# Edits to a nanobody against nitrilotriacetate monooxygenase

Target, nitrilotriacetate monooxygenase from Hyphomicrobiales: MRDPEVHEDPSSAGIADTFKSAMRLFASGVTVITAGEGSGRRGVTASAVCSVTMDPPTLLVCVNRAGESYEAIREAGSFCVNLLGGEDEEAALCFAGQTGRRGVEQFTPFSWATLKTGAPVLEGALANLDCEISDRIDKGTHAVFFGTVRKVRVREGVPALVHFNRSFTSV

Starting nanobody, numbered sequentially along the chain: EVQLVESGGGLVQAGGSLRLSCVASGITISGRVLAWYRQPPGNERDWVATIGNKGTYYADSVKGRFTVSRDNAKNTLYLQMNSLEPEDTATYYCWDFGYEIWGQGTLVTVSS

Structure prediction before any mutation:
């Protein structure tokens, strides 16, 4: 018998919190996922980005379905993954809702271009991966978007912004 | 365990000033993203200010009047509130972005 102070099914109320704690120990690059055009542009800070295959080059992103970014991505049929460099903390905070700006106003402090799909491309980012959506799977609160990579930019000599154990650092 | 404890609230006349404190325990606040929110009576919680590694950010309604800062030696986040108005009446909460935890709040009442 384990600790006698545990009176409830250990898989019930605590598993979601424990899962969240463990996922924060996955050191990860920080991205801003951007989509849409003009006043309909939206973006969201995300770390749930994964390479899928090279043939064709494909990645996935996980996006909360309740946010405006989900609709912007779905309606545009495309998105850009903007991998943040060490100097991009403001962008990480802004698109995480931590600077008070909302919607299209989140874009104002930064410089944007386009590449292939029309999705907003963050100037000065460590890398930009411009994608067309090839598939989507809904899972509970989130959608997994699969993106065929149509254009890539990479900057050399820029440290990466990393999220580990609830903090930002540069590597 | 990680805890955030707010203090410094109270009753103040319009035009006055208060400084709120948020003492952290179980974590070191240096380098962390921390924020102040407030909940006016009968309303939703509103963002007030954020402090990150590289900058501070303010809601338009408080810009120029409120200043967020931290003292790493005391492991404490501050909110300096100047030129207070009755609309600033609320319970003020500190928030840690990474842990996604709130303090218990401190009540600020601004009388006209």

All structures and binding effects described here were computed, not measured.

## V33T, F97P and G98D

Predicted binding by the V33T/F97P/G98D candidate surpassed that of the starting design, making it the current lead. In CDR3, G98 had offered only a backbone hydrogen bond to target R166, whereas D98 formed salt bridges with target R24 and R166. The binder's T33 in CDR1 stayed against target L93, and its P97 against target Q98, although both positions lost target F168. Placing an acid between two arginines plausibly helped, but no edit was isolated.

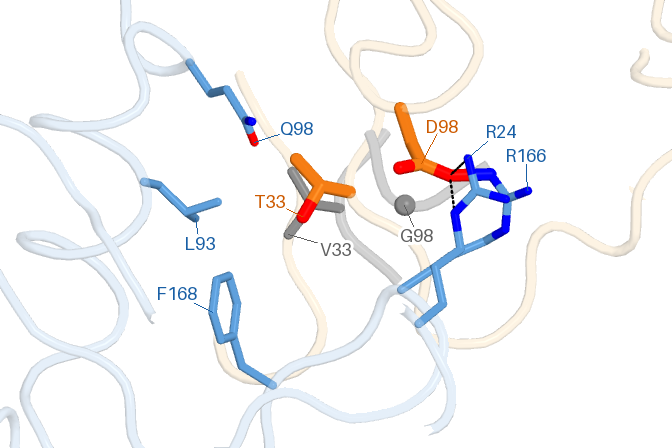
G98D and V33T near target R24, L93 and R166, with old side chains gray, new ones orange and target residues blue. Each close-up shows one of several predicted models, with close polar atoms joined by dashes; the discussion ignores those that don't recur across predictions.

## R32Y, G52K and G55Y

Against the current lead, R32Y/G52K/G55Y likely lost heavily on binding. No reliable complex emerged. In CDR2, G52 had grazed target E89 and L93, and the G55 backbone had bonded to E89. Large side chains may have crowded this close approach, outweighing any relief from removing the binder's R32 charge beside target R166.

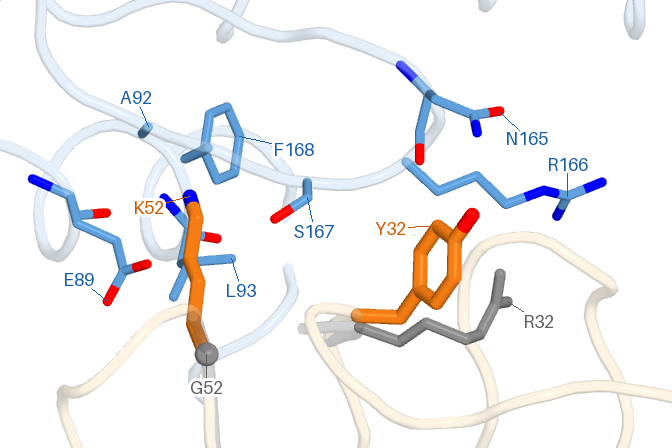
R32Y and G52K laid onto the earlier pose, near target E89, L93 and R166.

## D98N

According to the prediction, D98N made the binder far worse at holding the target. Its placement became uncertain. Asparagine is about the size of aspartate but cannot form salt bridges with target R24 and R166, suggesting that the negative charge mattered.

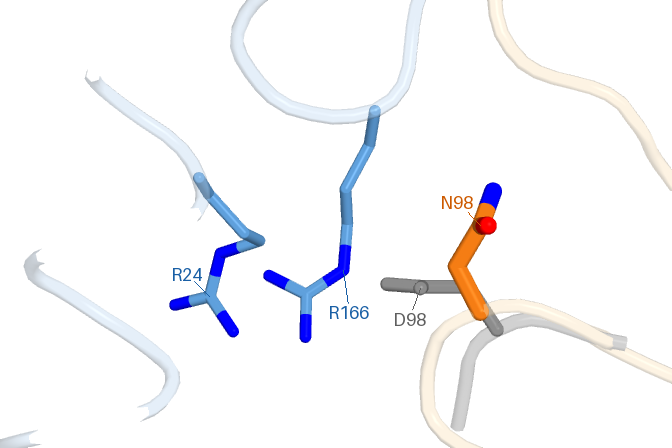
D98N near target R24 and R166.

## Y57F and P97Y

With Y57F and P97Y, predicted binding was greatly diminished, and no dependable pose was found. Phenylalanine lacks the hydroxyl with which the binder's Y57 in CDR2 could bond to target E89, while tyrosine replaced a compact proline against target Q98. Either edit could have been responsible.

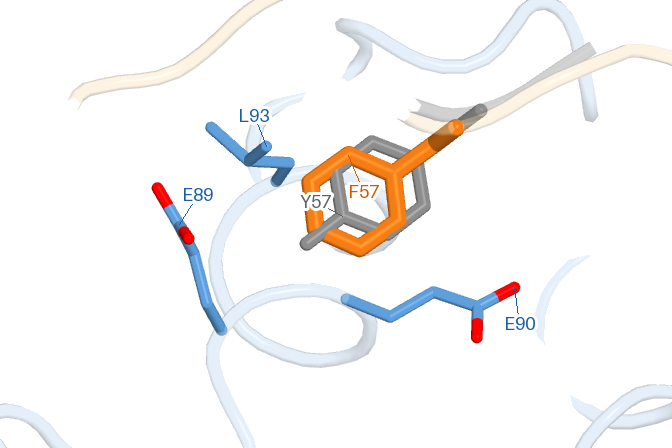
Y57F near target E89, E90 and L93.

## K54Y, Y57K and Y99E

Given K54Y, Y57K and Y99E, the binder was expected to bind far worse. The original side chains had hydrogen-bonded to target S170, E89 and R166, respectively, and all three had contributed packing. The new contacts could not be established, leaving the cause unresolved.

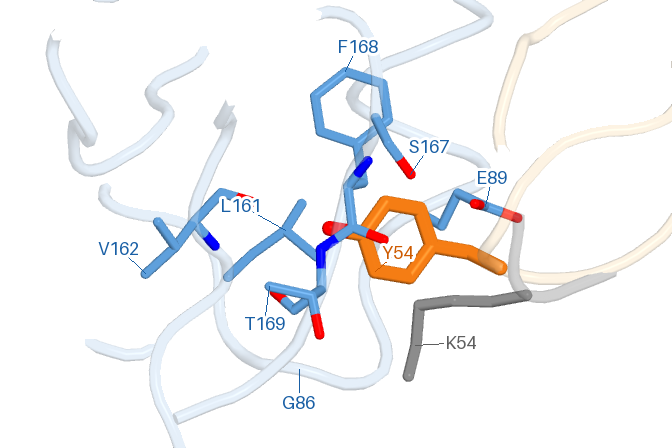
K54Y laid onto the earlier pose, near target E89 and L161.

## T33V, T50S and Y99W

Predicted binding by the T33V/T50S/Y99W candidate trailed far behind that of the current lead. The binder's T33 had rested on target L93, T50 had bonded to the backbone of target Q98, and Y99 had bonded to target R166. Although chemically conservative, the edits together left no convincing pose. Losing the tyrosine hydroxyl was one possible reason.

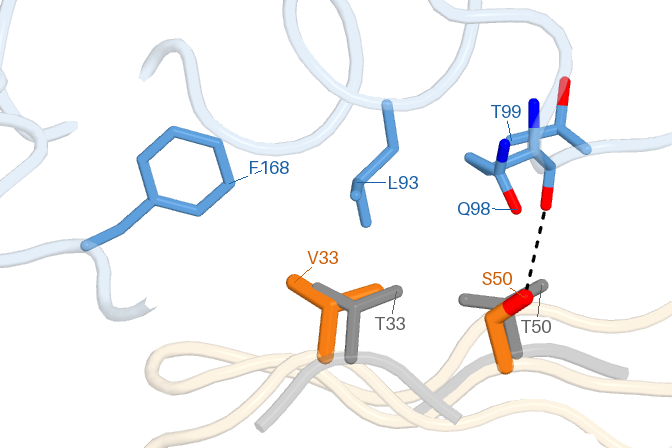
T33V and T50S near target L93, Q98 and F168.

## G31N, G55Q and Y57D

Against the current lead, G31N/G55Q/Y57D likely lost on binding by a wide margin. Both binder glycines had made backbone hydrogen bonds, to target S167 and E89 respectively. Aspartate at binder position 57 removed a ring and may have been repelled by target E89 and E90, although the complex was too uncertain to show this.

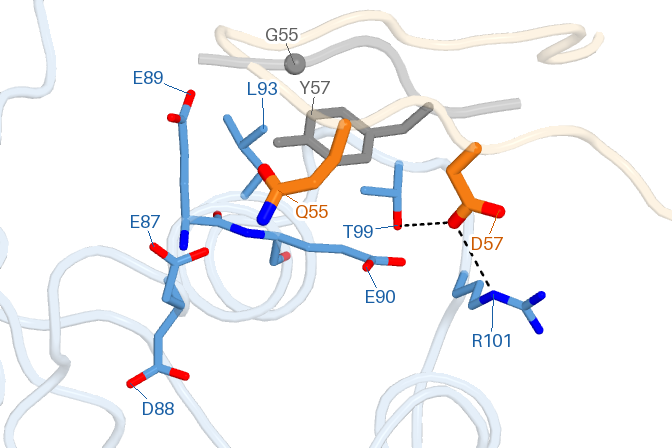
Y57D and G55Q near target E89, E90 and L93.

## T50I

T50I was predicted to make the binder worse at holding the target. Isoleucine lay against target Q98 but lacked the hydroxyl to bond with its backbone. Elsewhere, binder K54 gained contact with target G86, while binder D98 lost its salt bridge to target R24. The added packing apparently did not repay the lost polar contacts.

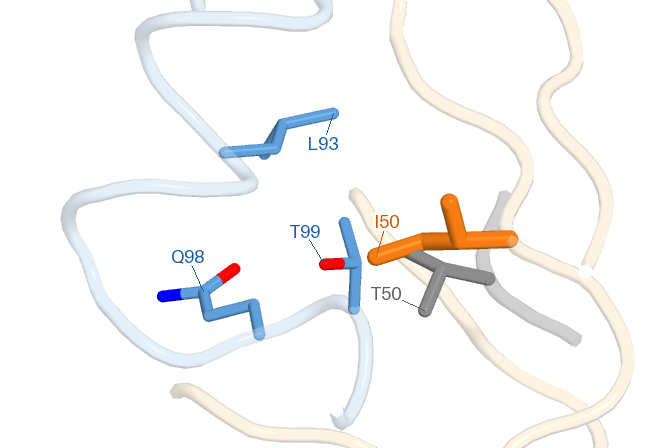
T50I near target L93, Q98 and T99.

## T33I, Y57K and D98Q

In the T33I/Y57K/D98Q candidate, modelled binding was sharply diminished, with no settled pose. Like D98N, D98Q removed the charge facing target R24 and R166. The other edits altered both side chains packed against target L93 and may also have contributed.

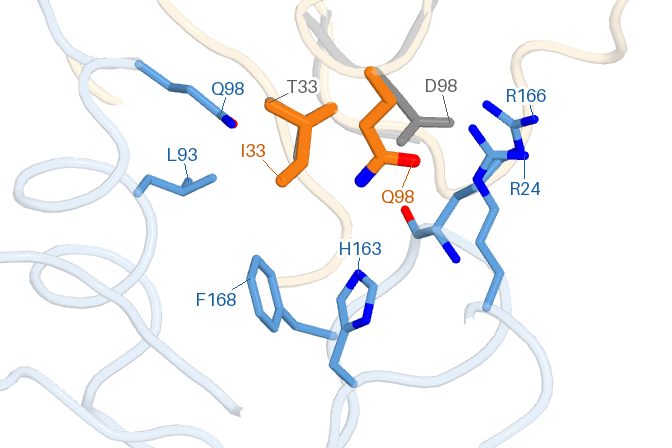
D98Q and T33I laid onto the earlier pose, near target R24, L93 and R166.

## K54V and D98E

Given K54V and D98E, the binder was expected to bind better, and this candidate became the current lead. Its V54 kept the contacts with target E89 but lost the bond to target S170. Its E98 exchanged the salt bridges for a hydrogen bond to target H163 and a backbone bond to target R166. New contacts also reached the target's N-terminal M1, R2 and P4. This broader footprint may have helped, but neither edit could be credited alone.

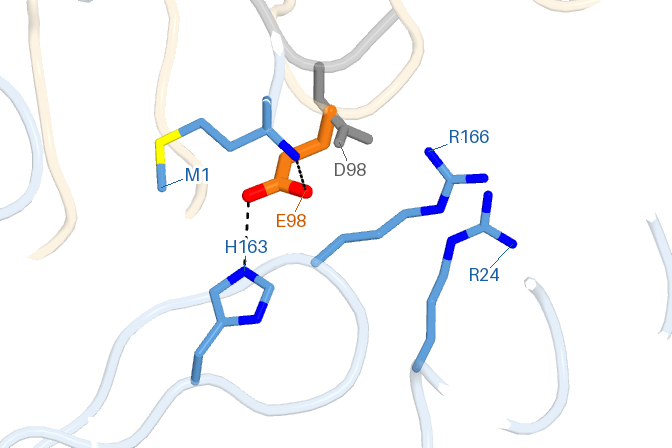
D98E near target M1, R24, H163 and R166.

## Y99P

Predicted binding by the Y99P candidate surpassed that of the current lead, and the edit was carried forward. Tyrosine had packed against target R166, which proline only brushed. Instead, binder R32 lay against R166 despite their like charges, and binder G31 regained its backbone bond to target S167. Contacts with target P4 and a bond from binder W47 to target Q98 disappeared. Proline may have stiffened CDR3, but these mixed changes did not clearly explain the gain.

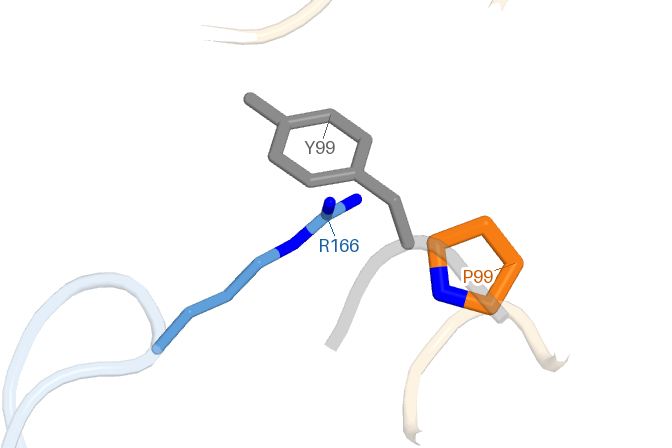
Y99P near target R166.

## Y57K

Against the current lead, Y57K likely lost substantially on binding. The binder could no longer be placed reliably. Tyrosine had bonded to target E89 and packed across E89, E90 and L93. A positive charge might seem suited to this acidic helix, but apparently could not replace the hydroxyl-bearing ring.

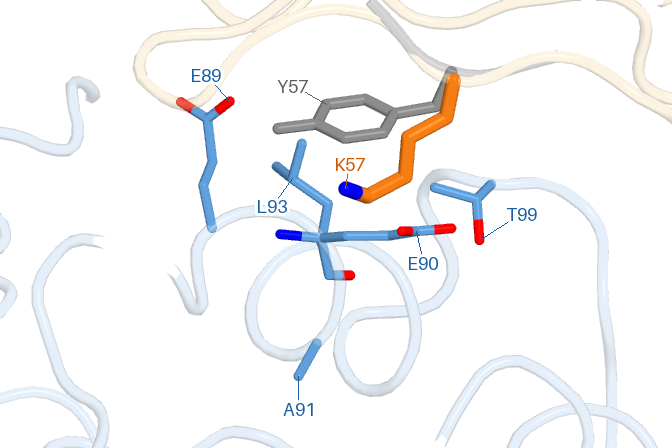
Y57K laid onto the earlier pose, near target E89, E90 and L93.

## R32Q, N53L and P97Y

According to the prediction, R32Q, N53L and P97Y made the binder much worse at holding the target. The edits replaced residues that had packed against target R166 and Q98, along with an asparagine bonded to the backbone of target F168. No trustworthy pose remained. P97Y had now appeared in two large losses, though never alone.

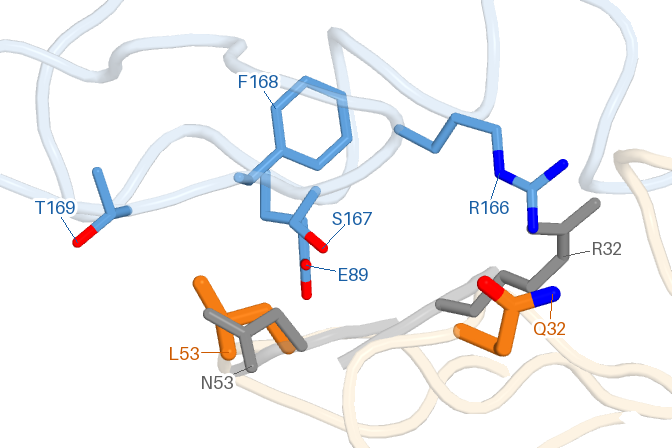
N53L and R32Q near target E89, R166 and F168.

## G31S and Y57L

With G31S and Y57L, computed binding was greatly diminished, and the binding geometry was unresolved. Leucine retained hydrophobic bulk but could not reproduce tyrosine's flat ring or its bond to target E89. Serine might also have disturbed the backbone bond to target S167.

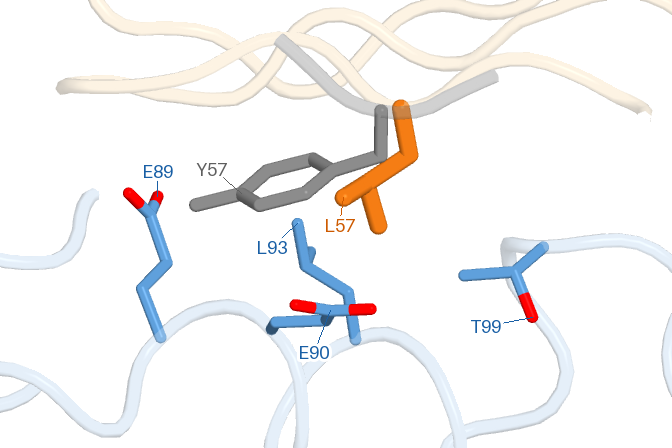
Y57L near target E89, E90 and L93.

## V54K, P97K and P99Y

Given V54K, P97K and P99Y, the binder was expected to bind far worse. No clear pose was obtained. Because K54 and Y99 had both been present in earlier leads, suspicion fell on P97K, which put a flexible, charged residue where proline had met target Q98.

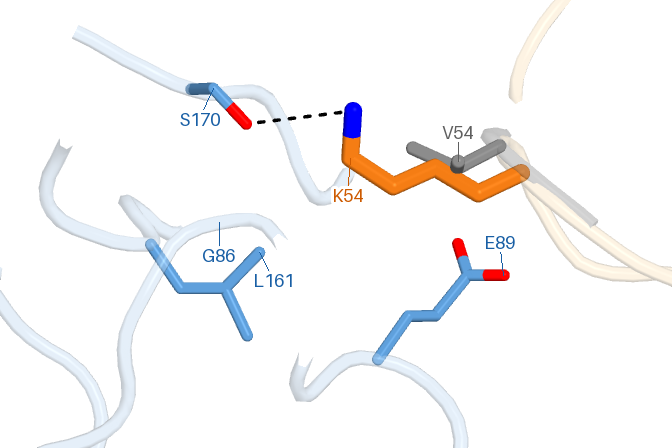
V54K near target E89, L161 and S170.

## N53L and Y57F

Predicted binding by the N53L/Y57F candidate fell far short of that of the current lead. The binder's L53 kept its backbone bond to target E89, but packed against target F168 instead of bonding to its backbone. Its F57 still touched target E90 and L93 but lost E89, as did the V54 side chain. With much of the packing retained, the two missing hydrogen bonds were a likely cause.

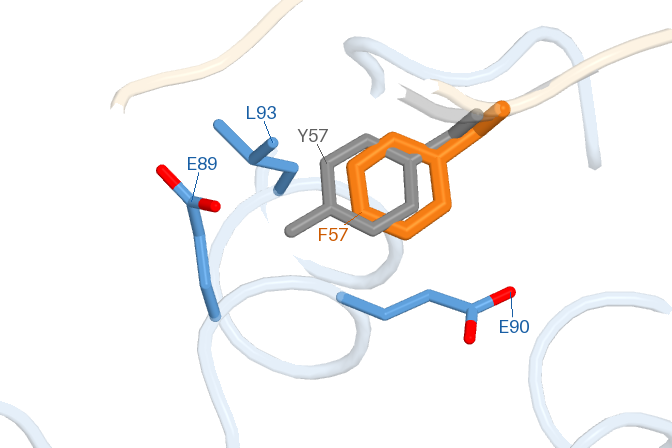
Y57F near target E89, E90 and L93.

## G31D, R32L and W95F

Against the current lead, G31D/R32L/W95F likely lost on binding. The binder's D31 kept the backbone bond to target S167, its L32 met target R166 without charge repulsion, and its D96 gained a salt bridge to that arginine. However, the smaller F95 lost tryptophan's contact with target Q98, which may have outweighed these apparently favorable changes.

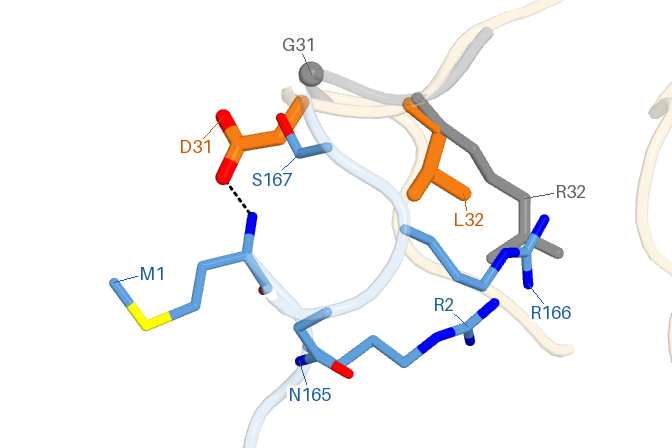
R32L and G31D near target R166 and S167.

## V54K and E98D

V54K and E98D were predicted to make the binder better at holding the target, and both were kept. The binder's K54 retained the contacts with target E89, added packing against target L161 and bonded to target S170. Its D98 made the same salt bridge to target R24 and backbone bond to target R166 that E98 had made in the preceding lead. The contacts pointed toward lysine without isolating it. The opposite pair of edits had helped before Y99P, so the preference appeared to depend on binder position 99.

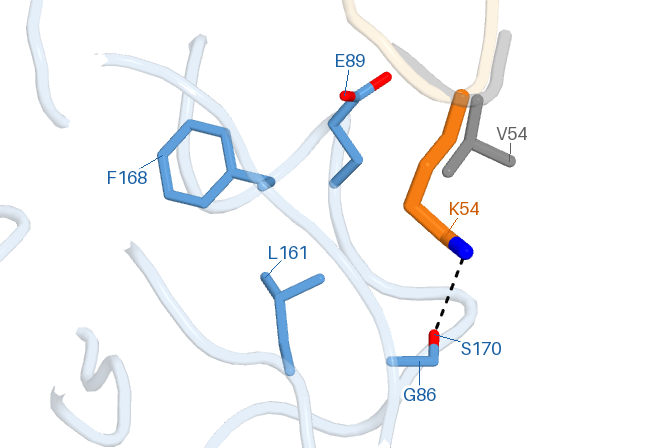
V54K near target E89, L161 and S170.

## V33T, F97P, G98D and Y99P together

The best design carried these four net edits and was predicted to bind far better than the starting nanobody.

Final sequence: EVQLVESGGGLVQAGGSLRLSCVASGITISGRTLAWYRQPPGNERDWVATIGNKGTYYADSVKGRFTVSRDNAKNTLYLQMNSLEPEDTATYYCWDPDPEIWGQGTLVTVSS

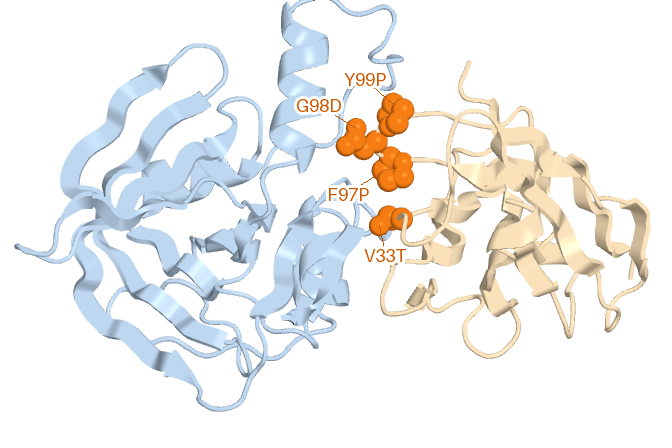
The final complex, with the target pale blue, the binder pale orange and side chains that differ from the start as orange spheres.

The predictions favored an acid at binder position 98, facing target R24 and R166, with aspartate preferred alongside K54 and P99. In CDR2, they favored side chains able to hydrogen-bond: Y57 against the target's E89–L93 helix, T50 and N53 at the backbones of target Q98 and F168, and K54 reaching target S170. The binder's G31 and G55 supplied backbone bonds, while its T33, W47, W95 and P97 provided packing around target L93 and Q98–G100.

Single edits argued against neutralizing binder position 98, placing isoleucine at 50 or exchanging Y57 for lysine. Less directly, the predictions for combined edits disfavored every other Y57 replacement tried, leucine at 53, tyrosine or lysine at 97, and larger residues in place of the interface glycines.